Shaping a minibinder against a Rhodobacterales phospholipase

The target is a phospholipase from Rhodobacterales, and the sequence shown may be just one domain of it. The binding site is a largely helical surface with neighbouring loops, which a 67-residue minibinder meets mainly through two helices.

Target sequence: MTRPDLCLPVLLLLAAAPATAEGWADQLSRRVELPAHGRLAEIRAAPGTALAPFTTDGCSGGMSSLWSFTAERYPGFAEAHGGVPPWEDCCVTHDRAYHAAGPDPAPEASYDARLDADRALRACVRATTDARDAILAAEYGLSQEQIRGIYSAIAEAMFQAVRLGGGPCTGLPWRWGYGFPQCWELVGD

Starting binder: QKPFTPEEYQEIAREAYEHYKDDPEGMKRFARRLYLAVITNEPDGDSEAAKAGRRAVRDLFAIASSR

All structures and binding outcomes here are computed predictions, with no affinity measurements behind them. Each design makes one replacement in the current lead, initially the starting binder, and is compared with that lead.

1. Q: The binder's Glu15, in helix 1, lies against target Leu28 and forms a salt bridge with Arg31. What does E15K do? A: The charge reversal is predicted to be tolerated, and the lead stays as it is. Lysine still reaches Leu28 but brings a positive charge near Arg31. This suggests that the salt bridge contributes little.

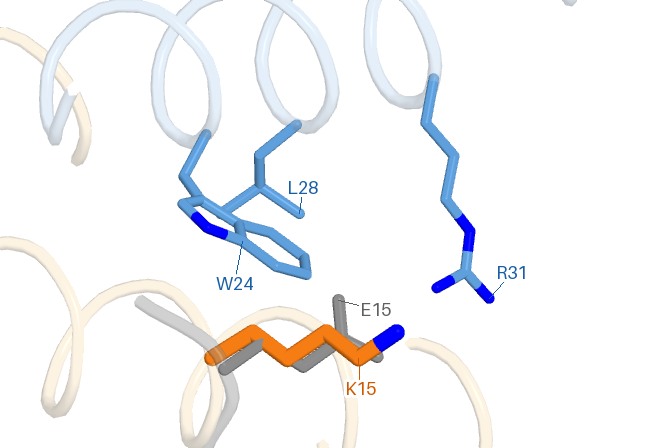
E15K near target Trp24, Leu28 and Arg31, with the old side chain gray, the new one orange and target residues blue. The close-ups each come from a single predicted structure, whose polar contacts are dashed; a bond that most other predictions lack is treated as absent in the text.

2. Q: Glu11, also in the binder's helix 1, only grazes target Arg31. How does E11D fare? A: The predicted effect is neutral, so the replacement is not kept. The shorter aspartate has no lasting contact with the target, and there was probably little to lose.

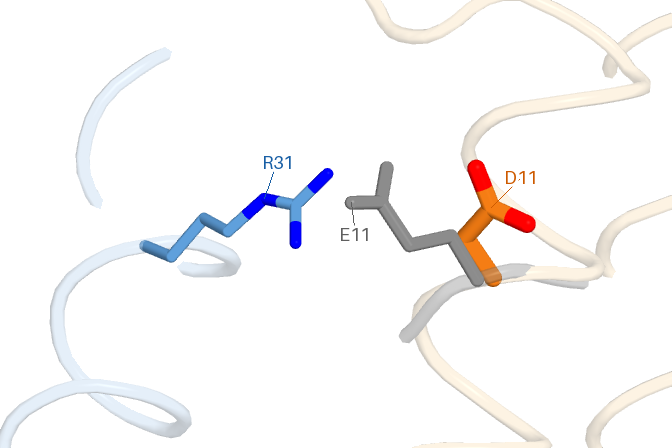
E11D beside target Arg31.

3. Q: The binder's Phe30, in helix 2, rests on target Leu28 and Val32. What follows from adding a hydroxyl with F30Y? A: The replacement is predicted to be damaging. Tyrosine keeps the Leu28 contact and hydrogen-bonds to that residue's backbone, but loses Val32, while binder Glu15 loses Leu28. The new bond apparently cannot pay for the disturbed nonpolar packing.

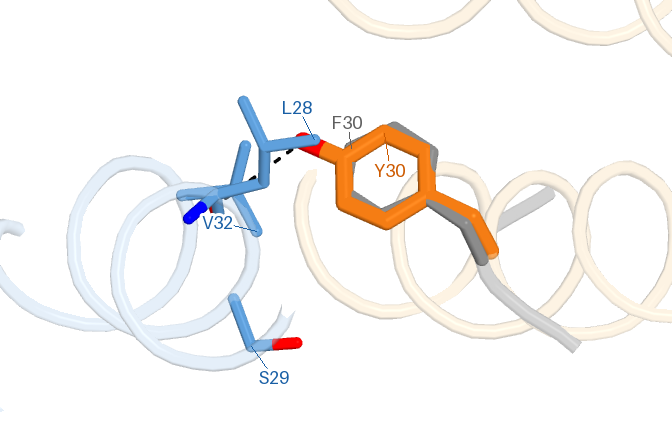
F30Y with target Leu28, Ser29 and Val32.

4. Q: Pro43, in the binder loop after helix 2, sits against target Trp184. What happens with P43F? A: The predicted effect is negative. Phenylalanine touches more of the target, reaching Cys183, Trp184 and Val187, yet the backbone hydrogen bond from binder Thr40 to Trp184 disappears. Proline's rigid ring may hold the loop in a shape that supports this bond.

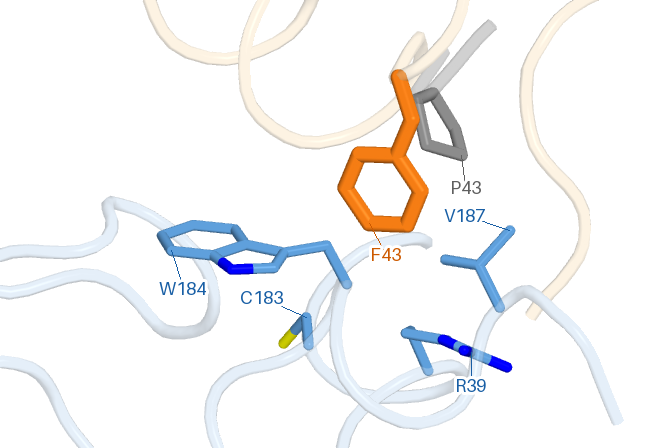
P43F with target Arg39, Cys183, Trp184 and Val187.

5. Q: The binder's Thr40, late in helix 2, contacts target Cys169 and Thr170 and bonds to Trp184 through its backbone. How does T40L compare? A: It is predicted to be severely damaging. No reliable binding arrangement emerges, so new contacts cannot be described. Leucine may be too bulky where the helix comes close to the target's loops.

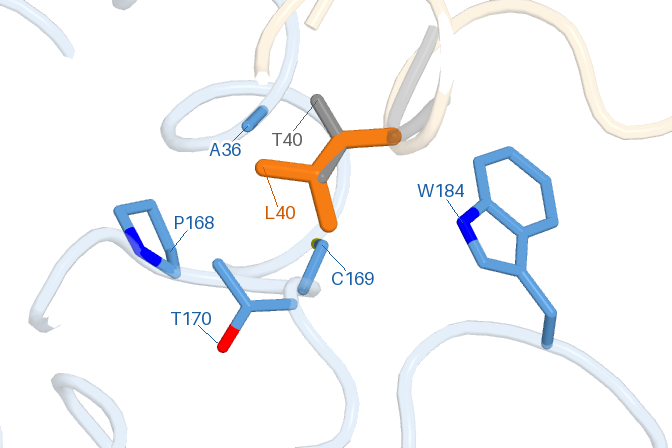
T40L laid onto the earlier design's pose, with target Ala36, Pro168, Cys169, Thr170 and Trp184.

6. Q: His19, in the binder's helix 1, leans on target Trp24 and Ala25. What comes of H19A? A: This replacement is predicted to be advantageous, and the design becomes the current lead. Alanine keeps the Trp24 contact and gives up Ala25. A small, helix-favoring residue may sit more comfortably beside the tryptophan than a polar ring does.

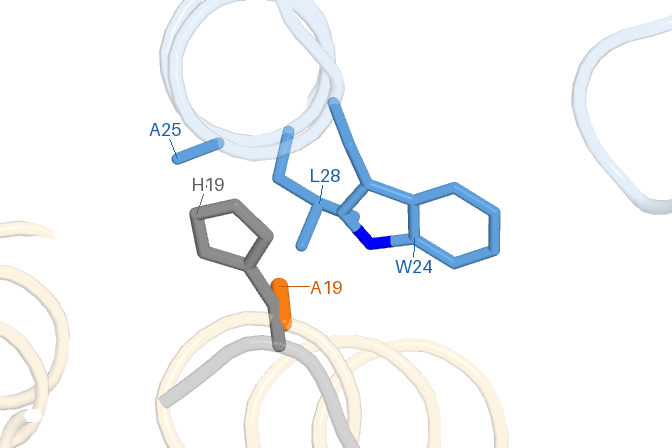
H19A with target Trp24, Ala25 and Leu28.

7. Q: Phe4, in the binder's opening loop, covers target Arg31, Val32 and Pro35. What is the effect of F4H? A: The predicted effect is strongly negative. Histidine retains Arg31 and Pro35 and hydrogen-bonds to the Arg31 backbone, but no longer reaches Val32. A polar ring seems ill suited to this largely nonpolar patch.

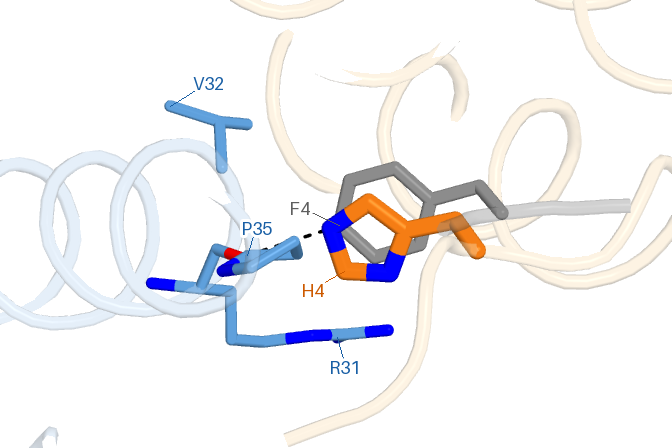
F4H with target Arg31, Val32 and Pro35.

8. Q: What if the same binder Phe4, over target Arg31, Val32 and Pro35, undergoes F4L? A: Leucine is predicted to be tolerated, leaving the lead unchanged. It touches only Pro35. Elsewhere, binder Asn41 gains a hydrogen bond to the target's Val32 backbone, and binder Glu15 loses target Trp24 and Leu28. Since leucine also gives up Val32, nonpolar character may matter more here than any one contact.

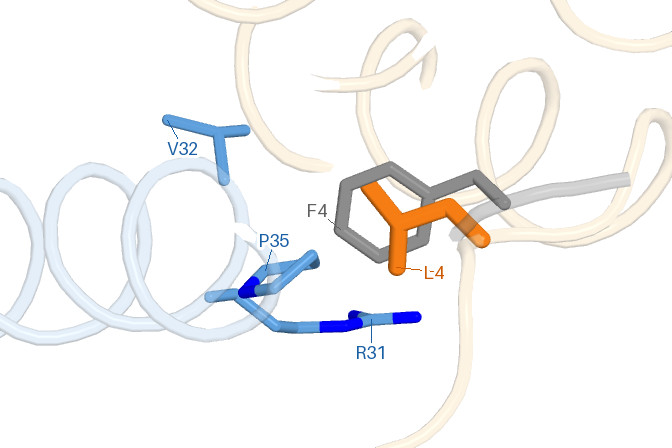
F4L with target Arg31, Val32 and Pro35.

9. Q: Binder Thr40 still meets target Cys169 and Thr170, with its backbone bonded to Trp184. Where does T40Y lead? A: The predicted effect is heavily negative. Tyrosine contacts target Ala36, Arg39, Cys169 and Cys183, but the Thr170 contact and Trp184 bond are gone, and binder Ala37 loses target Val32. As with leucine, bulk is the likely problem, here perhaps levering helix 2 out of place.

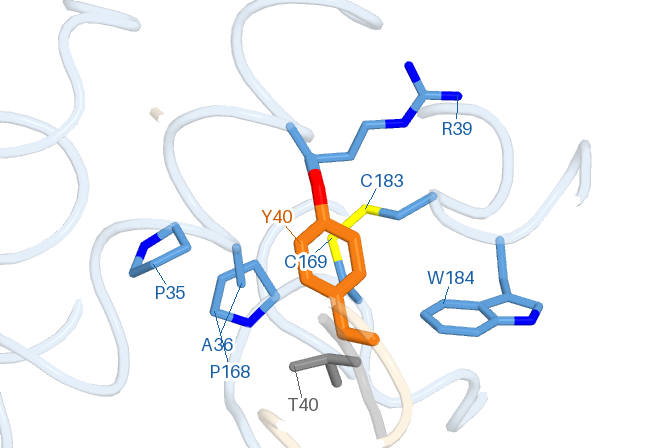
T40Y with target Ala36, Arg39, Cys169, Cys183 and Trp184.

10. Q: How does T40A fare at that same binder threonine, beside target Cys169, Thr170 and Trp184? A: The predicted effect is positive, and this design, carrying H19A+T40A, takes over as the current lead. Alanine preserves both side-chain contacts and the backbone bond to Trp184. All three replacements here fit the idea of a tight space, and alanine may also stabilize the helix.

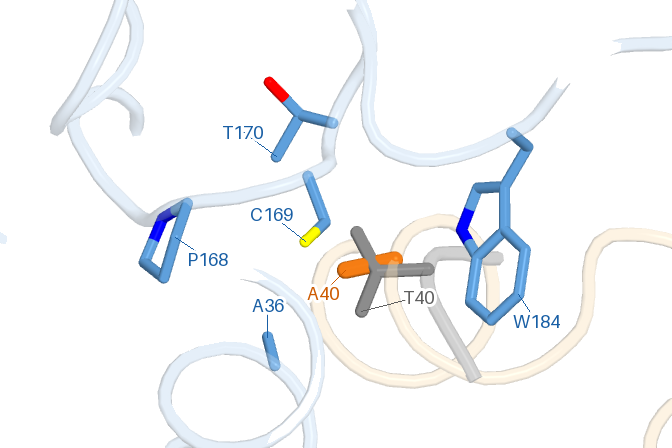
T40A with target Ala36, Pro168, Cys169, Thr170 and Trp184.

11. Q: Binder Phe30 spans target Leu28 and Val32. What does F30M make of this position? A: Methionine is predicted to be damaging. It reaches both residues, although binder Ile12 loses its contact with target Arg31. A flexible chain probably fills this space less firmly than a flat, rigid ring.

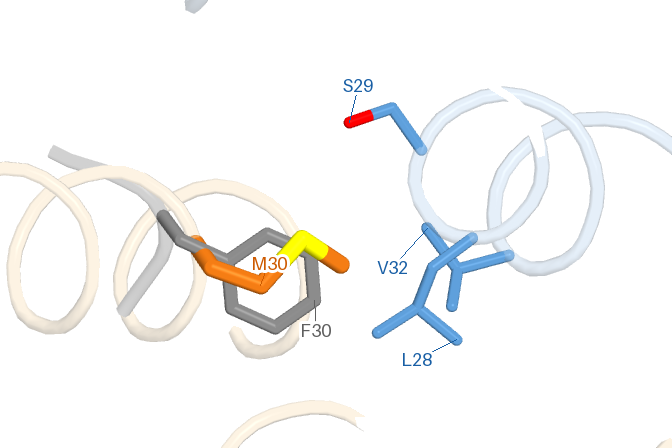
F30M with target Leu28, Ser29 and Val32.

12. Q: Arg33, in the binder's helix 2, hydrogen-bonds to target Ser29. What results from R33Q? A: The replacement is predicted to be advantageous and joins the current lead, now H19A+T40A+R33Q. Glutamine keeps the Ser29 bond, and binder Asn41 gains a contact with target Pro35. A shorter, neutral side chain may make the same bond at less cost, though the contacts alone do not settle why.

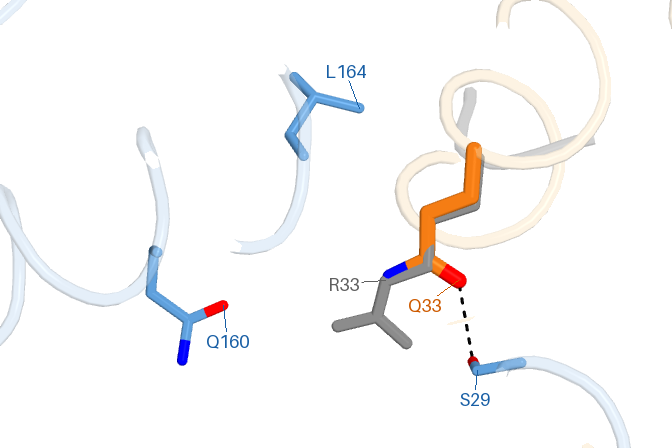
R33Q with target Ser29, Gln160 and Leu164.

13. Q: With binder Phe30 still on target Leu28 and Val32, what does F30V bring? A: The predicted effect is sharply negative. Valine touches only Leu28. Binder Tyr20 gains contacts with target Ala21 and Trp24, including a hydrogen bond to the Ala21 backbone. However, binder Glu15, Glu18 and Gln33 lose target Leu28, Trp24 and Ser29, respectively. The smaller side chain likely leaves a gap that lets the interface shift.

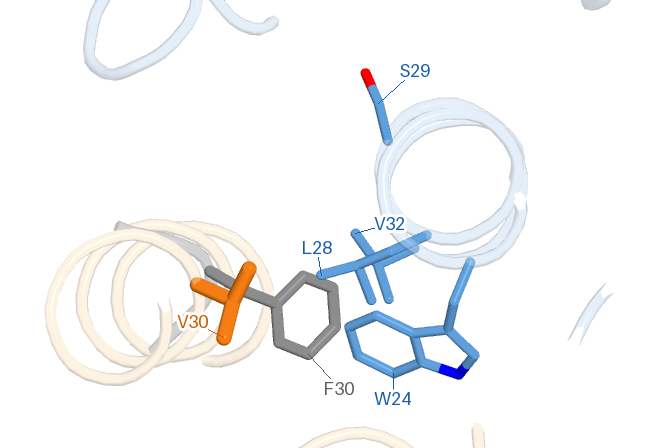
F30V with target Trp24, Leu28, Ser29 and Val32.

14. Q: Binder Phe4 lies across target Arg31, Val32 and Pro35. How does F4Y compare? A: Tyrosine is predicted to be highly damaging. Like histidine, it keeps Arg31 and Pro35, bonds to the Arg31 backbone and loses Val32. With leucine tolerated, the likely lesson is that a polar group draws this side chain into a less favorable position.

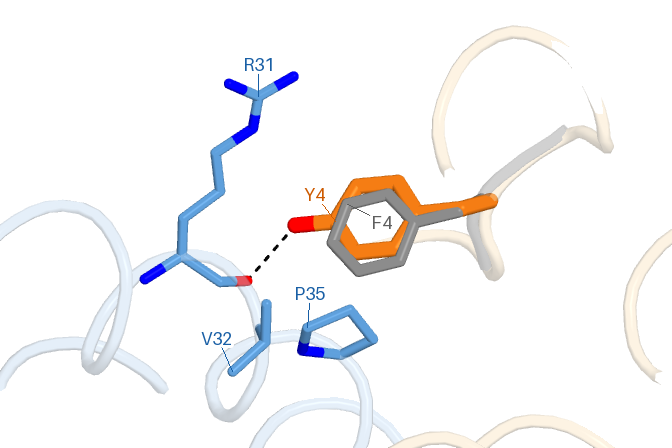
F4Y with target Arg31, Val32 and Pro35.

15. Q: Glu8, in the binder's helix 1, makes only glancing contact with target Arg31. What happens with E8K? A: The predicted effect is strongly negative, and the lead stands. Lysine has no persistent target contact, so the contacts do not explain the drop. Repulsion from Arg31 is possible, although the same reversal at position 15 is tolerated.

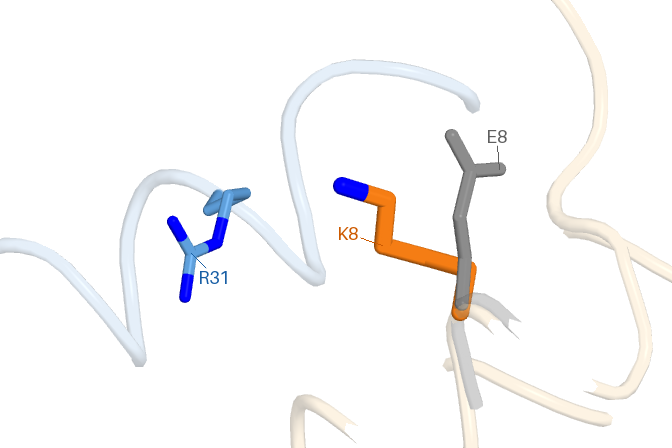
E8K beside target Arg31.

The best design overall carries H19A+T40A+R33Q. It is predicted to bind far better than the starting binder, and its interface is modelled with confidence.

Final binder: QKPFTPEEYQEIAREAYEAYKDDPEGMKRFARQLYLAVIANEPDGDSEAAKAGRRAVRDLFAIASSR

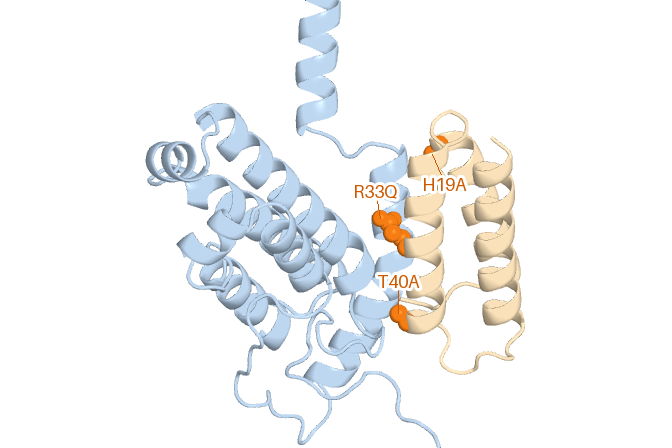
The whole final complex, with the target pale blue, the binder pale orange and side chains that differ from the start as orange spheres.

What does this target want from a binder? The predictions favor nonpolar cover for the target helix bearing Leu28, Val32 and Pro35. Binder position 30 does best with phenylalanine, and position 4 suits phenylalanine or leucine. Binder Ile12, Leu34 and Ala37 also meet target Val32, while Arg32 and Leu36 meet target Leu164, though these positions are untested.

Where the binder approaches closely, the predictions favor alanine: at 19 beside target Trp24, and at 40 beside target Cys169 and Thr170. They also favor glutamine at 33 for the bond to target Ser29, proline at 43 against target Trp184, and glutamate over lysine at 8. Binder positions 11 and 15 tolerate the replacements tried.

The changes to avoid, on these predictions, are bulk at 40, polar rings at 4, phenylalanine at 43, and tyrosine, methionine or valine at 30. An added hydrogen bond or a wider reach appears to be worth little here if it unsettles the existing fit.